# Fitting a minibinder to a DUF4325 protein

How does a small helical protein cover exposed hydrocarbon while satisfying the polar groups around it? This site on a DUF4325 domain-containing protein from Eubacteriales poses that problem: its helices set aromatic rings and isoleucines among asparagines and charged side chains.

Target sequence: MGIVRVNVSEVINSPSALTREQGEKVYNCIVNNIKLENSVILDFNQIESIITPFLNVAIGKLYGDYPSDTIKKYLEIINIPNGKAASFNIVIRNAKSYYGNTIGYENAINNTFENEKG

Starting binder, 93 residues: SKARAAKVLRKLRKLYKMFGELASDRFLYALLDWAEDRYKRLKDSGDESLADKLAEAKADYETIKRIYAVANYGDDNDPLGREIKKQLKEVFK

Co-folded model of the target and the binder:
Amino acid sequence: MGIVRVNVSEVINSPSALTREQGEKVYNCIVNNIKLENSVILDFNQIESIITPFLNVAIGKLYGDYPSDTIKKYLEIINIPNGKAASFNIVIRNAKSYYGNTIGYENAINNTFENEKG
Amino acid sequence: SKARAAKVLRKLRKLYKMFGELASDRFLYALLDWAEDRYKRLKDSGDESLADKLAEAKADYETIKRIYAVANYGDDNDPLGREIKKQLKEVFK
């Protein structure tokens, strides 16, 4: 079991964490390390801007793949920019809610778009 | 188009009512992903008998993509975008 520091600004090559594509790069980095039983220190140093499209993929998506206790065991987040801690908390709470009922959400979407006209 | 945006937003309001305010951002992300996947599957099938379904899936996907851009990036510089922003406030209220 190792500890790996992952600098987000280096992974996405930008001080601005805005897009789902950038989030995928961070998500994959975290998942690859968890598979190797490495703990990840996810470091937001040098990140100036963060929005929820990025966070939903980079962090939120993990809750679809792993139990919350596993994420707590393997992931530590540091240097969250001032004023952004609430965004992380909201994203994590909403991810837990969504992935706790993925089948229900998907069925409702299908029923509304494919089975209901209008 | 304005008519399709209204139709999609009505469906979004129904879905949001079912799942609550706290899931709104994660839900909109999931809807976009679902719409993209549906469109790509129909496109990649190459099945000409499904042409009407493919056209509908493409239109829904493009509309949902526009709604997502308004919600997350403030893409509201035209009348359709401004109307979407107004209706999104009512959905997530």

All structures and binding effects here are computed predictions, not experimental findings. Each candidate is built on, and compared with, the reference: the best design so far. Target residues are marked as such; all others are the binder's.

## The helical face and its edges

Suppose we can only afford candidates that improve binding. Does p.Lys11Phe with p.Ala30Tyr qualify?

Prediction: It doesn't; binding goes down. In the reference, Lys11 in helix 1 lies against target Thr112 and Phe113, and Ala30 in helix 2 meets target Tyr98. The new rings may crowd these spots, but the candidate cannot be placed reliably.

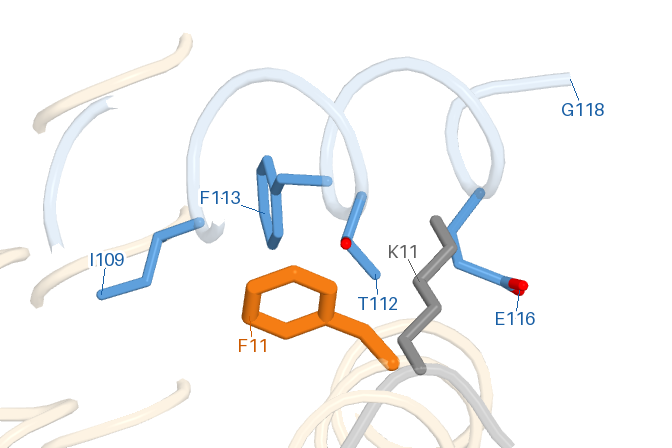
p.Lys11Phe near target Thr112 and Phe113, with the old side chain gray, the new one orange and target residues blue. Each close-up shows one of several predicted models, with close polar atoms joined by dashes; only those that persist from model to model count as bonds in the text.

Will the target be bound less tightly after p.Tyr73Val?

Prediction: Yes, less tightly. Tyr73 in helix 3 hydrogen-bonds to the target's Leu18 backbone and touches its Ile51 and Pro53. Valine's placement is uncertain, but losing both hydroxyl and reach is a plausible cost.

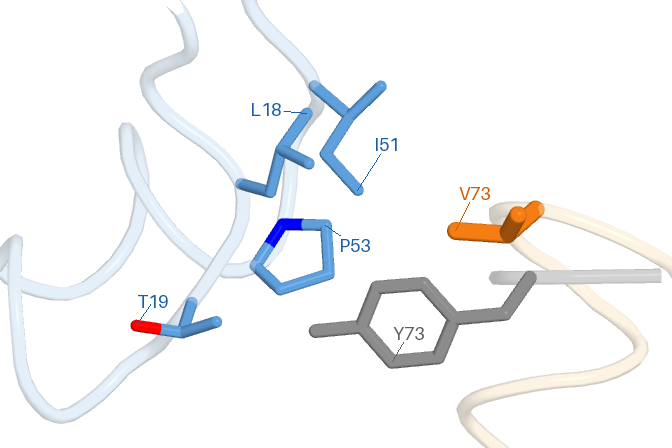
p.Tyr73Val near target Leu18, Ile51 and Pro53.

Does p.Phe19Arg with p.Arg38Tyr make a better or a worse binder?

Prediction: A worse binder. Loop residue Phe19 covers target Tyr105 and Ala108, while Arg38 in helix 2 meets target Glu114. No dependable complex emerges; adding charge to a nonpolar contact or removing it beside an acid could each hurt.

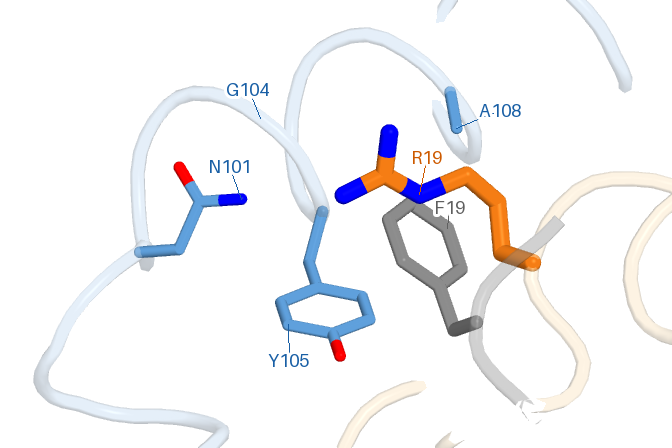
p.Phe19Arg near target Tyr105 and Ala108.

Which tag fits p.Leu31Phe: better, worse or tie?

Prediction: Worse. Leu31 in helix 2 rests on target Ile109 and Phe113. The new contacts are unresolved, though a broad, rigid ring may fit this space poorly.

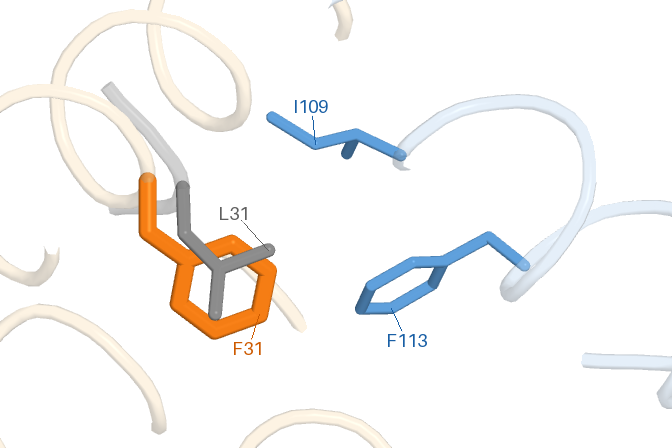
p.Leu31Phe beside target Ile109 and Phe113.

If only improvements count, does p.Arg38Lys with p.Tyr73His qualify?

Prediction: It doesn't; binding drops. Lysine preserves the charge that faces target Glu114, but both replacements are shorter, and histidine may not reach the target's Leu18 backbone. With the geometry uncertain, neither mutation can be singled out.

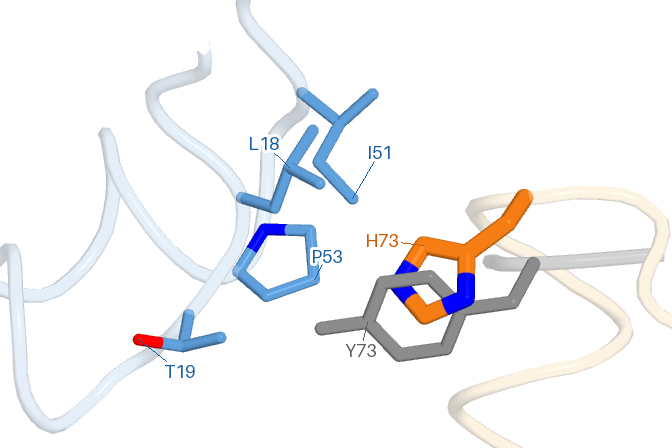
p.Tyr73His near target Leu18, Ile51 and Pro53.

Will p.Ala23Tyr with p.Arg38Ile loosen the hold on the target?

Prediction: Yes, greatly. Loop residue Ala23 has no lasting target contact, yet may lack room for tyrosine. Isoleucine also removes the charge beside target Glu114. Both explanations are tentative, since the candidate's position is unsettled.

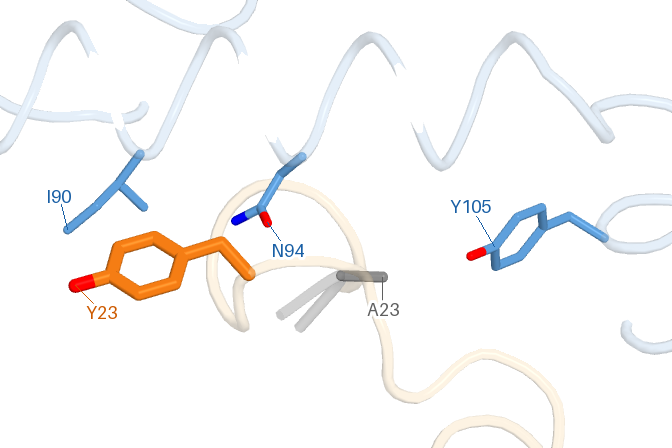
p.Ala23Tyr, laid onto the reference pose, near target Ile90, Asn94 and Tyr105.

Is the binder better or worse with p.Leu31Met and p.Asp37Arg?

Prediction: Better. Flexible Met31 keeps leucine's contacts with target Ile109 and Phe113. Further along helix 2, Arg37 forms a salt bridge with target Glu106, where Asp37 has no steady partner. Phe19 also gains contact with target Ile109, and Arg26 gains target Ala95 while losing its hydrogen bond to target Tyr99. Charge pairing is an attractive explanation, but neither mutation is tested alone. Both enter the reference.

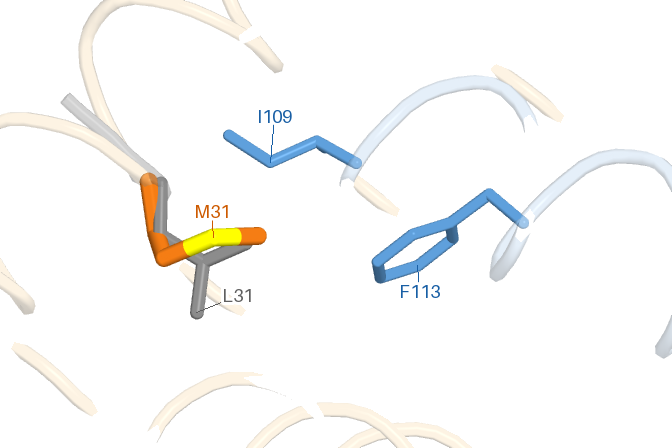
p.Leu31Met beside target Ile109 and Phe113.

## The middle helix and its neighbours

How would you tag p.Asp33Val: better, worse or tie?

Prediction: Far worse. Asp33 in helix 2 makes no persistent target contact, and valine cannot be located with confidence, so contacts do not explain this result.

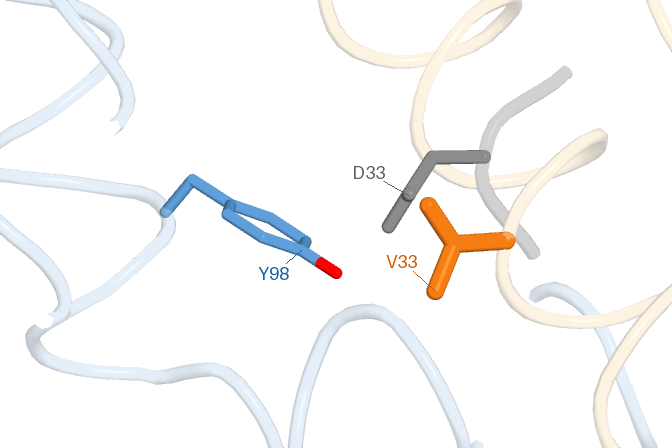
p.Asp33Val near target Tyr98.

On a budget reserved for improvements, does p.Leu15Tyr with p.Tyr68Leu qualify?

Prediction: It doesn't; binding falls sharply. Leu15 in helix 1 nestles among target Ala108, Ile109, Thr112 and Phe113; Tyr68 in helix 3 covers target Arg20 and Pro53. The pair may overfill one spot and underfill the other, though no trustworthy arrangement confirms this.

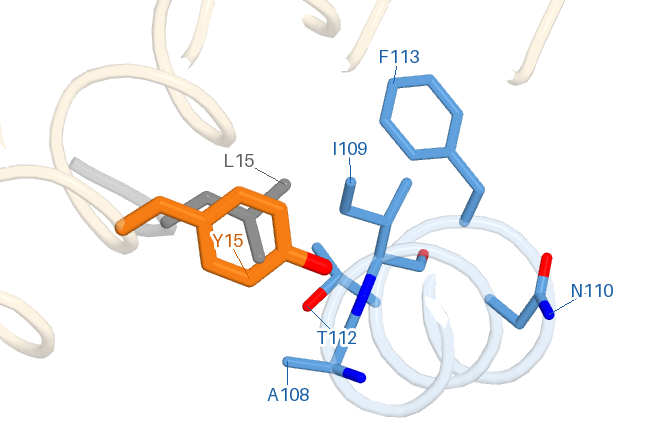
p.Leu15Tyr, laid onto the reference pose, near target Ala108, Ile109, Thr112 and Phe113.

Is the target held less tightly after p.Arg26Pro?

Prediction: Yes, far less tightly. Arg26 in helix 2 hydrogen-bonds to target Asn56 and lies along target Asn94, Ala95 and Tyr98. Proline's contacts are unknown, but it probably cannot span that surface and may distort the helix.

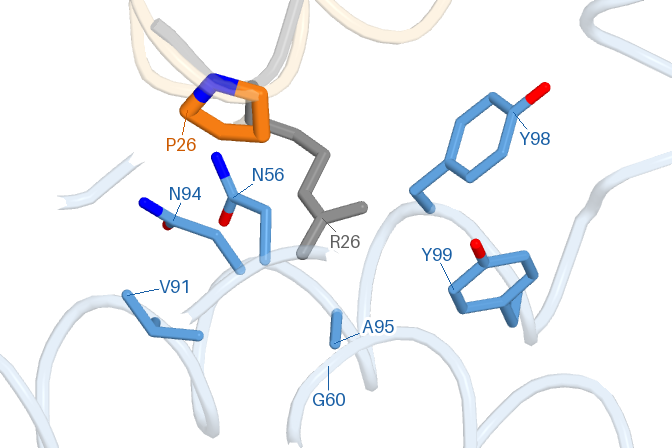
p.Arg26Pro near target Asn56, Asn94, Ala95 and Tyr98.

Do p.Leu15Phe and p.Tyr73His together give a better or a worse binder?

Prediction: A much worse binder. Phenylalanine stays hydrophobic but may crowd leucine's spot beside target Ile109, while histidine removes the hydroxyl that can bond to target Leu18. The binding geometry is unclear, as is each mutation's share.

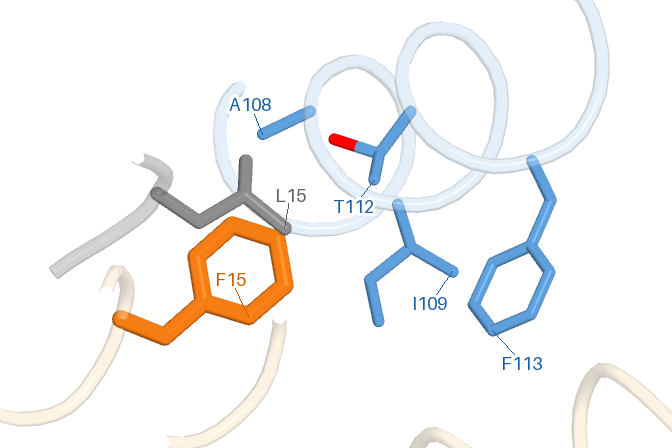
p.Leu15Phe near target Ala108, Ile109, Thr112 and Phe113.

Better, worse or tie for p.Asn72Asp?

Prediction: Far worse. Asn72 in helix 3 touches target Pro53. Aspartate is similar in size, so its charge is the likely problem against a nonpolar ring, although the candidate has no well-defined placement.

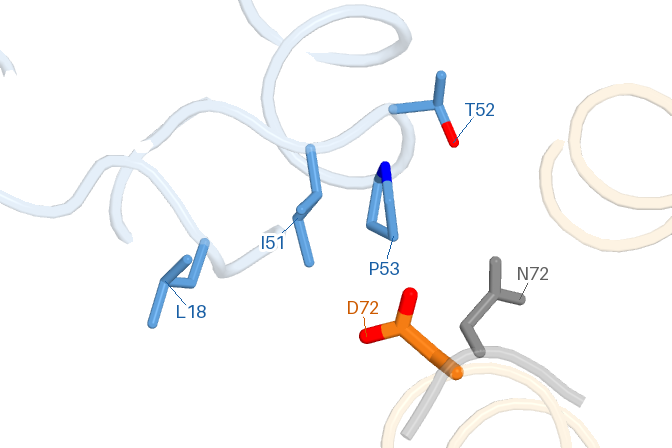
p.Asn72Asp near target Thr52 and Pro53.

Does p.Leu15His with p.Tyr73Leu qualify as an improvement?

Prediction: It doesn't; binding goes down steeply. Histidine brings polarity to a position facing target Ile109 and Phe113, and leucine cannot replace tyrosine's hydrogen bond to target Leu18. Either could matter; the complex is too uncertain to say.

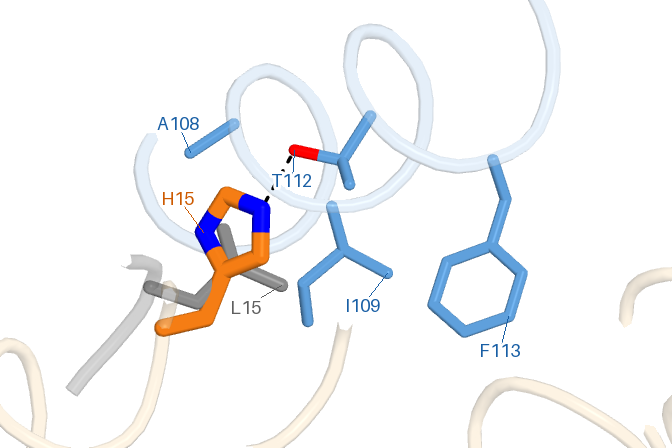
p.Leu15His near target Ile109, Thr112 and Phe113.

Will binding be looser after p.Trp34Met with p.Asn72Tyr?

Prediction: Yes, much looser. Trp34 in helix 2 spreads over target Glu106, Ile109 and Phe113 and hydrogen-bonds to target Asn110. Methionine lacks that flat surface and donor, and tyrosine may crowd target Pro53. Neither new side chain can be positioned reliably.

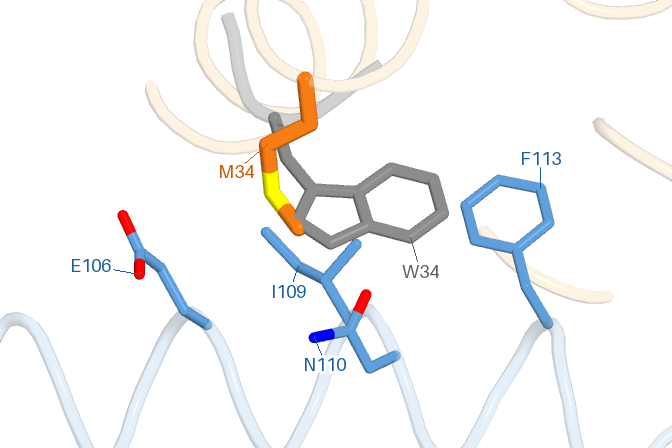
p.Trp34Met near target Glu106, Ile109, Asn110 and Phe113.

Would you expect a better or a worse binder from p.Lys11Trp?

Prediction: A far worse binder. In this reference, Lys11 runs along target Thr112 and Phe113 and hydrogen-bonds to the target's Glu116 backbone. The new arrangement is unresolved, but a slender chain with a polar tip seems more suitable than a ring.

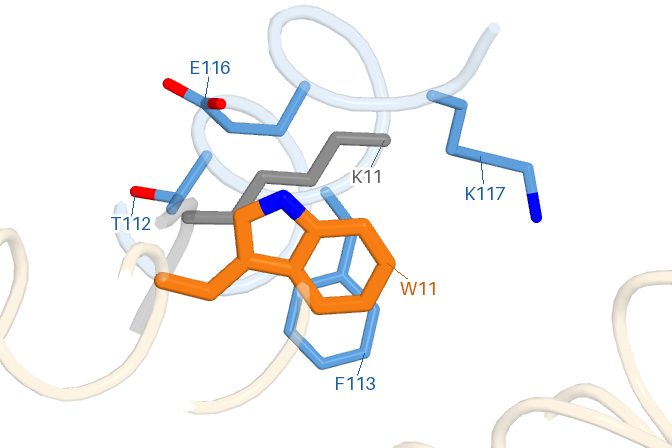
p.Lys11Trp near target Thr112, Phe113 and Glu116.

## Around the loop between helices 1 and 2

Which label suits p.Arg26Gln: better, worse or tie?

Prediction: Better. Gln26 still touches target Asn94 and Tyr98, but lacks arginine's contact with target Ala95 and hydrogen bond to target Asn56. Contacts alone do not explain the gain; perhaps a neutral, helix-compatible residue is easier to bury. Gln26 joins the reference.

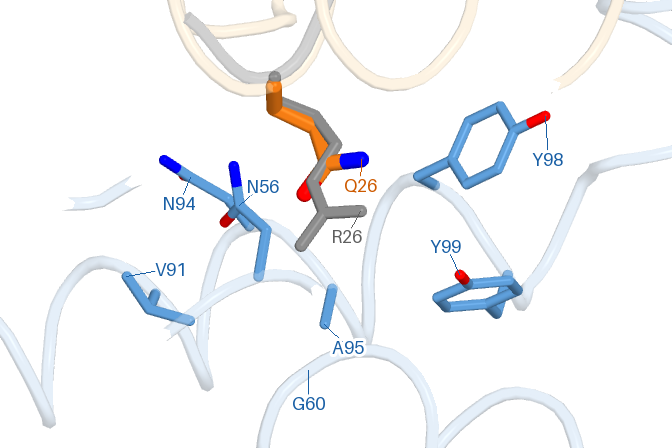
p.Arg26Gln near target Asn56, Asn94 and Tyr98.

If we pay only for tighter binding, does p.Ala23Ser with p.Gln26Phe qualify?

Prediction: It qualifies; binding rises greatly. Ala23 only grazes target Asn94, whereas Ser23 hydrogen-bonds to it through the binder's backbone. Phe26 keeps target Asn94 and Tyr98 and adds target Asn56 and Ala95, while Asp25 gains a hydrogen bond to target Thr52. Fuller packing and a better-seated loop may both contribute. The reference takes both mutations.

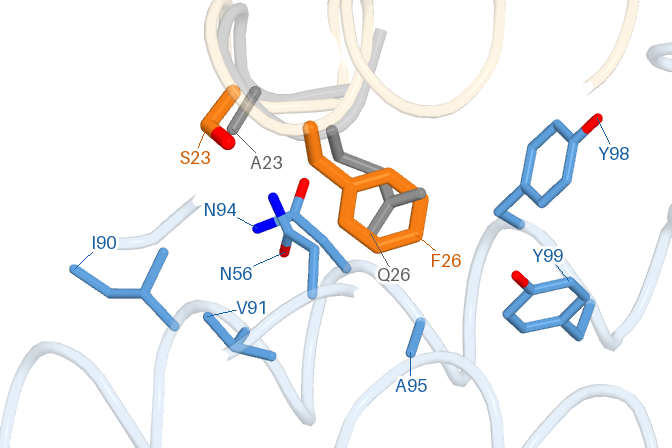
p.Gln26Phe and p.Ala23Ser near target Asn56, Asn94, Ala95 and Tyr98.

Will the target be gripped less tightly after p.Leu15Ile?

Prediction: Yes, less tightly. Ile15 retains target Ile109, Thr112 and Phe113 but loses target Ala108. Met18 now touches that alanine and Leu12 reaches target Phe113, apparently without compensating. Since leucine and isoleucine are isomers, shape probably matters here.

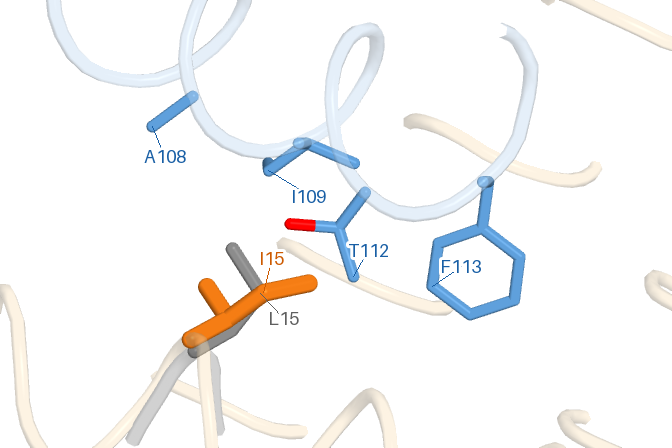
p.Leu15Ile near target Ala108, Ile109, Thr112 and Phe113.

Does p.Leu22His turn this into a better or a worse binder?

Prediction: A far worse binder. Loop residue Leu22 sits among target Asn94, Tyr98 and Tyr105; histidine trades that packing for a hydrogen bond to target Tyr105. Ser23 loses its bond to target Asn94, and Asp25 and Lys7 stop packing against target Thr52 and Gly118, respectively, although Lys14 gains packing against target Glu116. Leucine's nonpolar bulk may be what seats the loop.

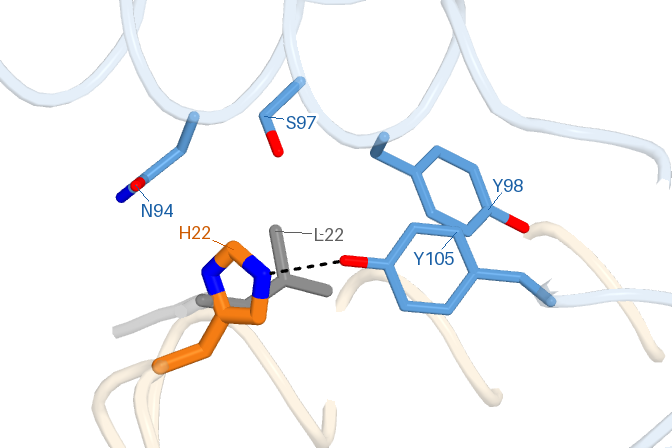
p.Leu22His near target Asn94, Tyr98 and Tyr105.

## The whole interface

The best design carries p.Ala23Ser, p.Arg26Phe, p.Leu31Met and p.Asp37Arg. It is predicted to bind far better than the start, with a confidently modelled interface.

Final sequence: SKARAAKVLRKLRKLYKMFGELSSDFFLYAMLDWAERRYKRLKDSGDESLADKLAEAKADYETIKRIYAVANYGDDNDPLGREIKKQLKEVFK

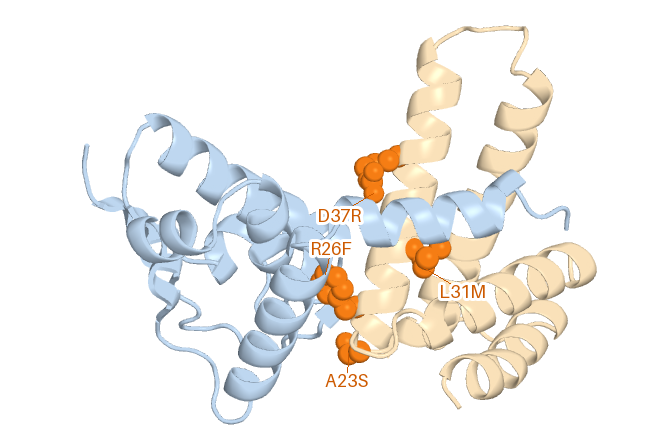
The final complex, with the target pale blue, the binder pale orange and side chains differing from the start as orange spheres.

What, then, does this target want? The predictions favor closely fitted hydrophobic side chains around target Ile109 and Phe113: Leu15, Phe19, Met31 and Trp34. Around target Asn94 and Tyr98 they favor nonpolar Leu22 and aromatic Phe26, with small Ser23 alongside. At the edges they favor Arg37 and Arg38 opposite target Glu106 and Glu114, and Lys11 and Tyr73 reaching the target's backbone. Support for positions 19, 23, 34, 37 and 38, and for Met31 and Phe26, rests on paired mutations and is less certain.

The predictions disfavor rings at binder positions 11 and 31, isoleucine at 15, histidine at 22, proline at 26, negative charge at 72 and a short side chain at 73. They also favor keeping Asp33 over valine, a reminder that a residue can matter without steadily touching the target.